The surface this antibody Fv covered on its target, an Amphi-Trp domain-containing protein from Arthrobacter, took in the N-terminal strand, one face of a helix and part of the acidic C-terminal tail. Every structure here was a prediction and every binding outcome was inferred from those predictions, with nothing measured.

Target sequence: MVRYSALEKASSKHPHDWGRAMASAMTKLAEAARIDGRDLEHDFFFGEELQLRIDEDNDGVMVNLTWAAPETGGAPEDSAA

Starting Fv: VH: QVQLQESGPGLVKPSETLSLTCTVSGSSLSSLIIHWVRQPPGKGLEGLGVIYPGGVIVYNSALMSRVTISKDNSKSQVSLKMSSLTAADTAVYYCARGLGRGTLDVWGQGTTVTVSS VL: DIQMTQSPSSLSASLGDRVTISCSASQGISNYLNWYQQKPDGTVKLLIYYTSKLQSGVPSRFSGSGSGTDYTLTISSLQPEDIATYYCQQYNSYPLTFGGGTKLEIK

Predicted complex (target, then binder):
Amino acid sequence: MVRYSALEKASSKHPHDWGRAMASAMTKLAEAARIDGRDLEHDFFFGEELQLRIDEDNDGVMVNLTWAAPETGGAPEDSAA
Amino acid sequence: QVQLQESGPGLVKPSETLSLTCTVSGSSLSSLIIHWVRQPPGKGLEGLGVIYPGGVIVYNSALMSRVTISKDNSKSQVSLKMSSLTAADTAVYYCARGLGRGTLDVWGQGTTVTVSS
Amino acid sequence: DIQMTQSPSSLSASLGDRVTISCSASQGISNYLNWYQQKPDGTVKLLIYYTSKLQSGVPSRFSGSGSGTDYTLTISSLQPEDIATYYCQQYNSYPLTFGGGTKLEIK
Repeated sequence: MVRYSALEKASSKHPHDWGRAMASAMTKLAEAARIDGRDLEHDFFFGEELQLRIDEDNDGVMVNLTWAAPETGGAPEDSAA
Repeated sequence: QVQLQESGPGLVKPSETLSLTCTVSGSSLSSLIIHWVRQPPGKGLEGLGVIYPGGVIVYNSALMSRVTISKDNSKSQVSLKMSSLTAADTAVYYCARGLGRGTLDVWGQGTTVTVSS
Repeated sequence: DIQMTQSPSSLSASLGDRVTISCSASQGISNYLNWYQQKPDGTVKLLIYYTSKLQSGVPSRFSGSGSGTDYTLTISSLQPEDIATYYCQQYNSYPLTFGGGTKLEIK
């Protein structure tokens, strides 16, 4: 089991205001997964389970979004080669 | 050319928290993948975790309860913190630049950490 | 986790010899295998990536081959500066794992 974790700040403790932090975290997770050669449907987490943790941080919150991916990825190519 | 330099305390006591810093020069840290790797005396290399350009972290599951990796792009620094140290954590600690998913093409010179009473 | 087994654990050879170091994975790794050189002073550098591709600045006497679970590093003519410990490393899946190392000495 491989765990990807993205951490974002939101400047408000009101849940209505967390949407941009959530979207940013998901985008960053997808980018990391793509770098690793993971095969994501439409470059996103459709059908995948994500763990969300919210912690207070000053006047806002820290959004931690975690994806527990399978150990075996697709057959990635080392693009730096 | 990208260069990496580890720094840390050298000697720490059991049960304390290790704090290491990897300083990056020659390129923007915001675009790099950085790995932490360690080597106990007389033993092989062990990956500790990786931080991606956007700040995403992949943890080594065996150590993830004790290890925190973070970075500060403005200071060009990647941090490793490891809590609840024991003698088994005595090692040379390296940071390395990753290419793609796991080729480590530039290494720091390593910093020795000894955990001893 | 994918276990990487290197053999031999140590090796002594003469200058000019052809040296071969083996690396075996506990499951198929689809050529996602790198070789690293660690000098006695602790300095580490990448030699070979993706089984057989030579990193820039690495002498052409180094080569890599293999597939599936079985991989090799070859030094065609051993030089004095090749005294080091050599590690294979898979990157097919996380966690990234290394072989136990092969310590190479000159007779």

HC and LC denote the binder's heavy and light chains, each numbered sequentially rather than by an antibody scheme. At the start, CDR-H2 bridged the strand and helix: HC V56 lay against target Y4, A6, K28, L29 and A32, and HC V58 against target Y4. CDR-H3 and the LC loops reached target D36 and the tail. Each variant was built on, and compared with, the best design so far, called the template.

## Variant 1: HC R101G

HC R101, in CDR-H3, rested against target D36 and P76 and hydrogen bonded to the D36 backbone. Replacing it with glycine was predicted to diminish binding, so the template stayed as it was.

The variant could not be placed on the target with confidence, leaving no reliable contacts to compare. Glycine removes a long, positive side chain from an acidic neighbourhood and makes the loop more flexible, and either effect could have been responsible.

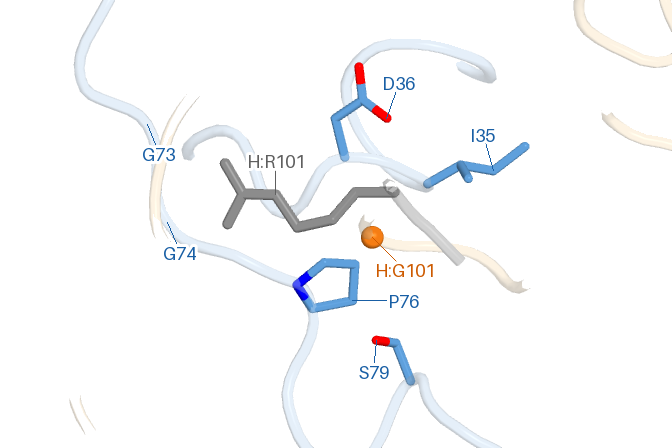
HC R101G near target D36 and P76, with the old side chain in gray, the new residue in orange and target residues in blue. Here and below, any dashes link polar atoms that lie close in one sampled model; some don't hold up in repeat predictions, and the text doesn't count them.

## Variant 2: HC T103I

HC T103, also in CDR-H3, hydrogen bonded to target D78 in the tail. The change to isoleucine was predicted to boost binding and went into the template.

HC I103 made no consistent target contact. LC Y91 also lost its hydrogen bond and packing with target D78, and LC Y94 stopped packing against target D36. These losses do not explain the gain, though they suggest that holding D78 was unnecessary. Exposed polar bonds often contribute little because water competes for both partners.

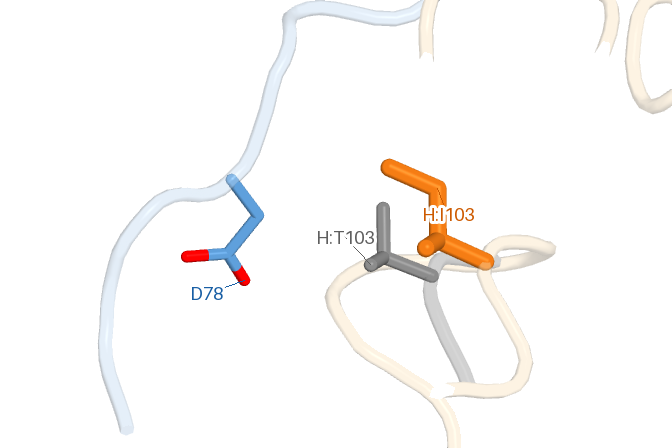
HC T103I shown with target D78.

## Variant 3: HC L99M and LC Y94K

HC L99 in CDR-H3 only grazed target A80, while LC Y94 in CDR-L3 lay against target V2. Together, the two changes were predicted to boost binding, and both were carried forward.

HC M99 touched target A81. LC K94 kept the V2 contact and added a salt bridge to target D36. Elsewhere, HC I33 picked up target I35, HC V56 reached target S5, and LC Y91 met target E77. Lysine looked well suited, with a hydrocarbon stem for the valine and a charged tip for the aspartate, but this variant alone could not divide the credit.

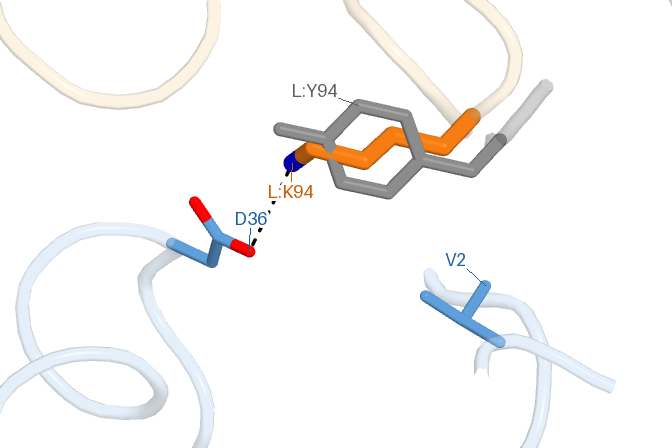
LC Y94K shown with target V2 and D36.

## Variant 4: LC Y49K

LC Y49, a framework residue just before CDR-L2, sat against target S79 and A80. Lysine here left predicted binding about the same and was not kept.

LC K49 had no persistent contact with the target. Since the tyrosine's packing could be lost at no apparent cost, the far end of the tail probably contributed little.

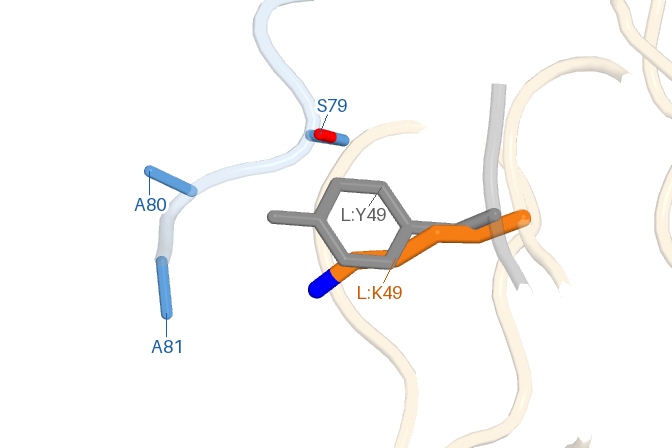
LC Y49K shown with target S79, A80 and A81.

## Variant 5: HC Y52W

HC Y52 in CDR-H2 lay across target A32, I35 and D36 on the helix and hydrogen bonded to D36. Tryptophan was predicted to diminish binding sharply, and the tyrosine stayed.

HC W52 touched only target I35, and the Fv settled in a different position. HC V56 lost target Y4 and S5, and HC I33 lost I35. New backbone hydrogen bonds to target M1, R3 and K28 did not compensate. The likely reason was fit: tryptophan is bulkier and lacks the hydroxyl with which tyrosine could reach D36 while its ring covered the helix.

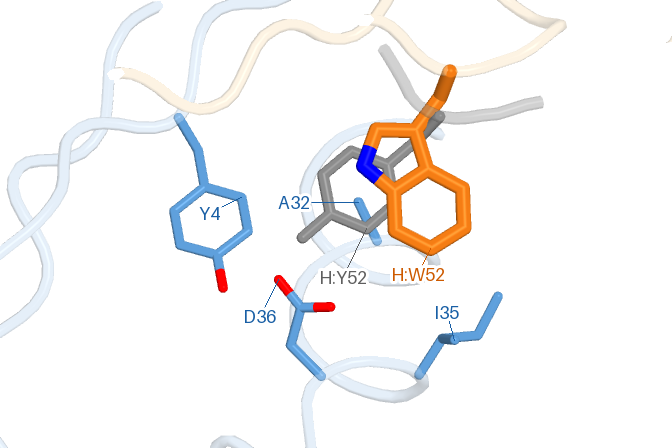
HC Y52W shown with target Y4, A32, I35 and D36.

## Variant 6: HC I57L

HC I57 in CDR-H2 formed a backbone-to-backbone hydrogen bond with target S5. With leucine, predicted binding was essentially unchanged, and the template kept isoleucine.

HC L57 made the same bond. HC G54 gained a backbone bond to target K28, while HC V56 lost target S5 and LC Y91 lost target E77. A main-chain interaction would be expected to survive a swap between such similar side chains.

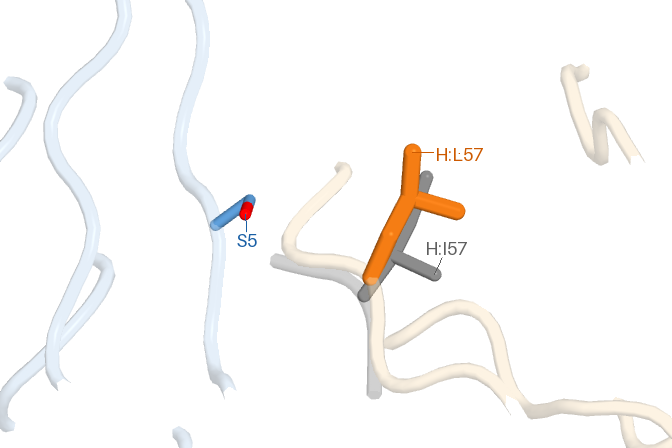
HC I57L shown with target S5.

## Variant 7: HC D105H

HC D105, near the end of CDR-H3, had no regular contact with the target. Histidine made no appreciable difference to predicted binding and was not adopted.

HC H105 stayed out of the interface too, and LC Y49 lost target A80. Removing a negative charge might seem useful against an acidic tail, but this position was probably too peripheral to matter.

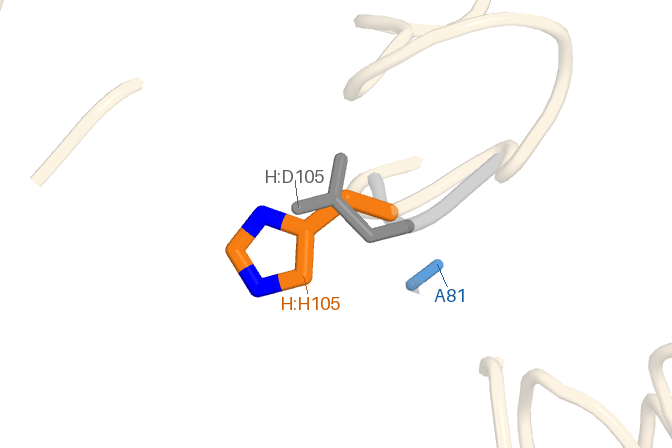
HC D105H shown with target A81.

## Variant 8: HC Y52S and LC Y32N

HC Y52 covered target A32, I35 and D36 and hydrogen bonded to D36. LC Y32 in CDR-L1 lay against target P76 and E77 and hydrogen bonded to the backbone of target A75. Replacing both was predicted to diminish binding by a large margin, so neither change was kept.

HC S52 had no lasting contact, and LC N32 merely brushed target D78. The Fv moved, again losing the HC I33 contact with target I35 and the HC V56 contacts with target Y4 and S5. Small polar side chains probably could not replace the rings' broad surfaces. The resemblance to variant 5 pointed toward HC position 52, but the share due to LC Y32N remained unknown.

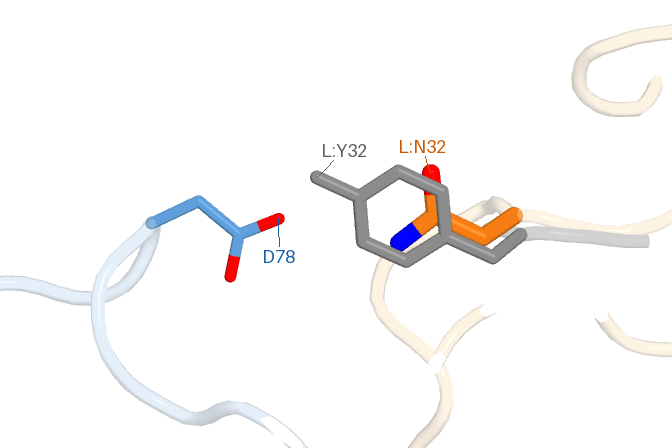
LC Y32N shown with target D78, with the old binder laid onto the new pose.

## Variant 9: HC R101K and LC K94N

In the template, HC R101 lay against target D36 and hydrogen bonded to the backbone of target G73. LC K94 touched target V2 and formed the salt bridge to D36. This pair was predicted to diminish binding greatly, and both changes were dropped.

HC K101 touched target D36 and A75 but lacked the G73 bond. LC N94 still reached V2 but, being neutral, could not make a salt bridge. Losing that charge pair was a plausible cause, although lysine's poorer hydrogen-bonding capacity relative to arginine may also have mattered.

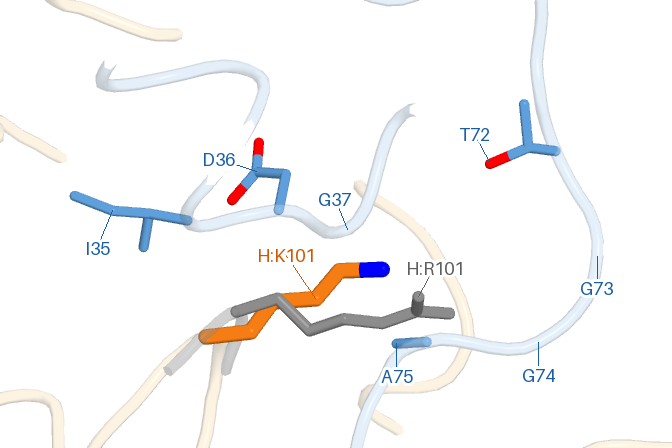
HC R101K shown with target I35, D36, G37 and T72 to A75.

## Variant 10: HC M99L

HC M99 touched target A81, the terminal residue. Returning it to leucine had little effect on predicted binding, and methionine remained in the template.

HC L99 held no regular contact, and LC Y32 and Y91 both lost target E77. Because this reversal retained LC K94, it suggested that the gain in variant 3 came mainly from LC Y94K.

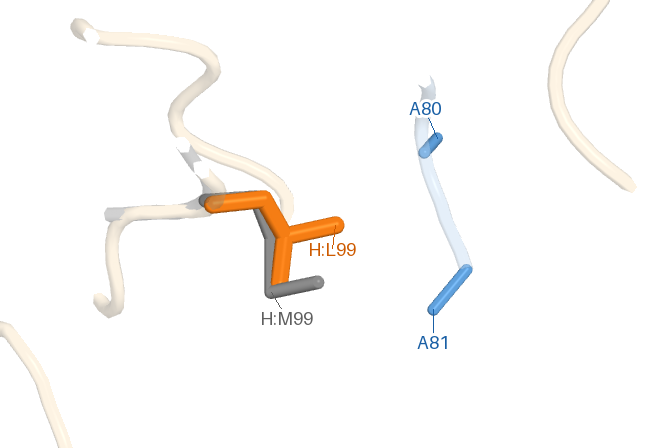
HC M99L shown with target A80 and A81.

## Variant 11: LC S93Y

LC S93 in CDR-L3 made only glancing contact with target E71 and T72. A tyrosine here was predicted to diminish binding, and the serine was retained.

LC Y93 packed against target T72, and HC Y59 and S61 gained hydrogen bonds to the backbone of target R3 and M1, respectively. However, HC I33 lost target I35, HC V56 lost target S5, and LC Y91 lost target E77. The larger ring may have gained its own contact at the expense of the fit elsewhere.

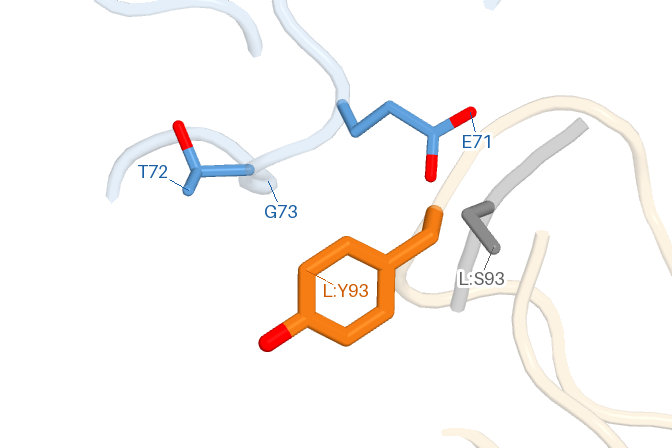
LC S93Y shown with target E71, T72 and G73.

## Variant 12: HC D105G

HC D105 was still not engaging the target. Predicted binding stayed roughly level with glycine, so the template was unchanged.

HC G105 made no stable contact either. HC P53 picked up target I35 and HC R101 packed against target G73, while LC Y32 lost target E77. Taken with the histidine result, this suggested that neither charge nor size mattered much here.

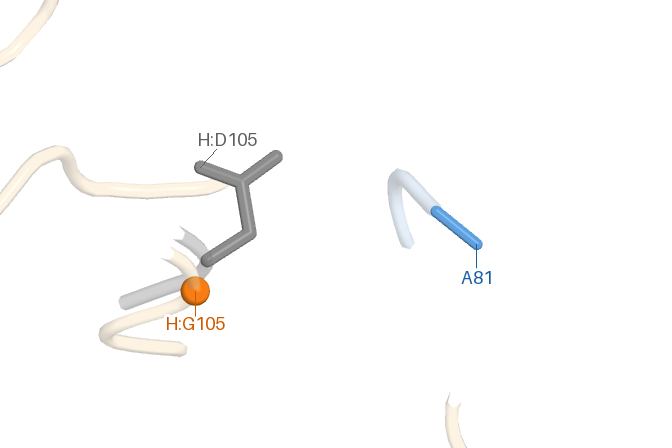
HC D105G shown with target A81.

## Variant 13: LC Q55V

LC Q55 in CDR-L2 had no consistent target contact. Valine was predicted neither to boost nor to diminish binding noticeably, and it was not carried forward.

LC V55 also remained unengaged. HC G54 gained its backbone bond to target K28, and HC V56 lost target S5. The new hydrophobic side chain apparently had nothing on the target to bury itself against.

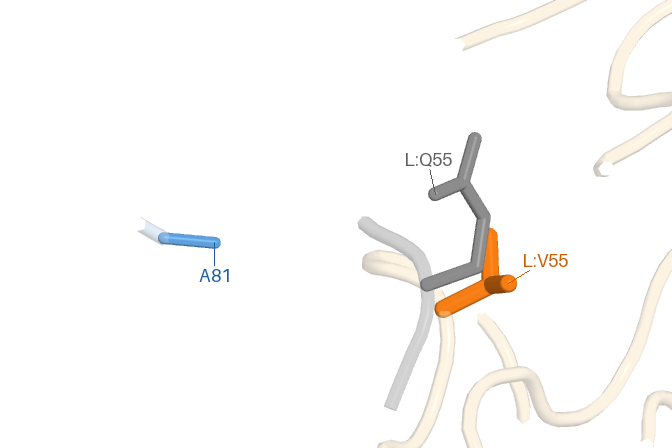
LC Q55V shown with target A81.

## Variant 14: HC M99W

HC M99, whose only target partner was A81, was changed to tryptophan. Predicted binding hardly moved, and the template kept methionine.

HC W99 found no dependable contact, and LC Y49 lost target A80. Leucine, methionine and tryptophan had all fared alike, probably because the tail's tip offered no pocket to reward a particular shape.

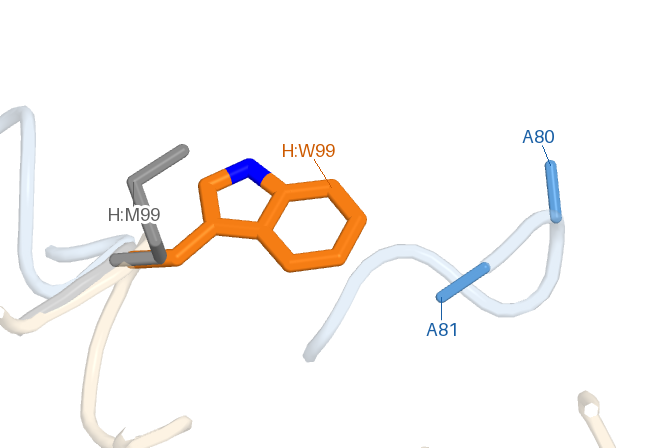
HC M99W shown with target A80 and A81.

## Variant 15: LC K53R

LC K53 in CDR-L2 did not regularly reach the target. Arginine gave much the same predicted binding and was set aside.

LC R53 skimmed target D78 and A80 without forming a salt bridge. LC S93 gained packing against target T72, while HC V56 lost target S5 and LC Y91 lost target E77. Exchanging one positive side chain for another at the interface's edge probably altered too little to count.

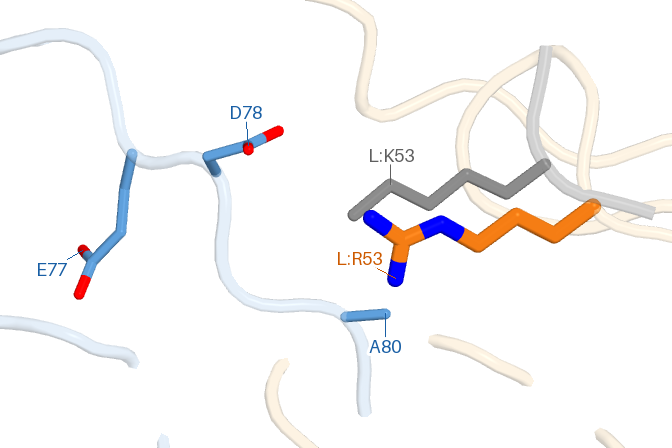
LC K53R shown with target E77, D78 and A80.

## Variant 16: HC Y59L

HC Y59, in CDR-H2, had no sustained target contact in the template. The change to leucine was predicted to boost binding, and it was kept.

HC L59 made only marginal contact with target R3, and LC Y91 lost target E77. The contacts did not account for the gain. An indirect effect on the neighbouring CDR-H2 residues was possible but not demonstrated.

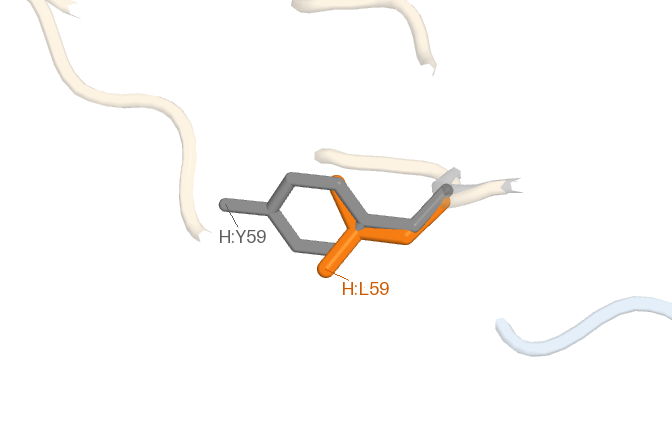
Close-up of HC Y59L, with no target residue near enough to be drawn.

## The resulting design

The best design was variant 16, carrying HC Y59L, L99M and T103I together with LC Y94K. Its interface was modelled with confidence, and its predicted binding was far better than that of the starting Fv.

Final Fv: VH: QVQLQESGPGLVKPSETLSLTCTVSGSSLSSLIIHWVRQPPGKGLEGLGVIYPGGVIVLNSALMSRVTISKDNSKSQVSLKMSSLTAADTAVYYCARGMGRGILDVWGQGTTVTVSS VL: DIQMTQSPSSLSASLGDRVTISCSASQGISNYLNWYQQKPDGTVKLLIYYTSKLQSGVPSRFSGSGSGTDYTLTISSLQPEDIATYYCQQYNSKPLTFGGGTKLEIK

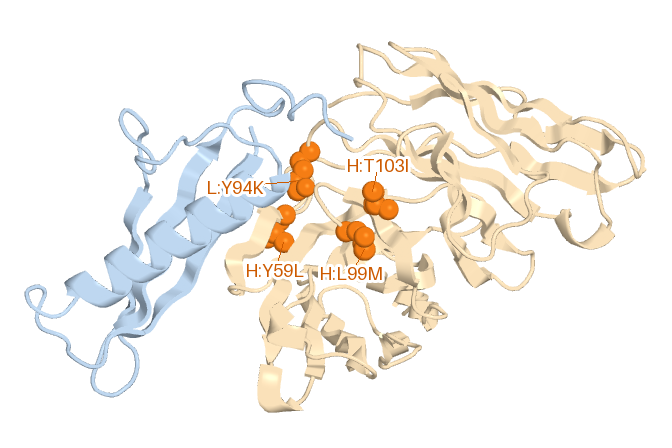
The whole final complex, with the target in pale blue, the binder in pale orange and side chains that differ from the start as orange spheres.

## What the predictions favored

The predictions favored a CDR-H2 fitted closely between the target's strand and helix. HC position 52 preferred tyrosine, with its ring over target A32 and I35 and its hydroxyl available to D36, and HC I33 added packing on I35. HC V56 and V58 supplied compact hydrophobic contacts around target Y4, although neither was varied. HC position 57 paired with target S5 through its backbone and accepted isoleucine or leucine.

Around target D36, long positive side chains were favored. LC K94 combined a salt bridge to D36 with packing on target V2, and HC R101 ended up against D36 with a salt bridge to target E77, which LC Y32 also touched. Aliphatic residues at HC positions 59 and 103 were preferred for reasons the contacts left unclear.

The predictions argued against tryptophan at HC position 52, glycine at HC position 101 and a bulky ring at LC position 93. They also disfavored shrinking HC Y52 and LC Y32 together, or combining HC R101K with LC K94N. Contacts with the tail from target D78 to A81 appeared dispensable, so the modelled interface was best served by preserving the fit on the strand and helix and the positive charge around D36.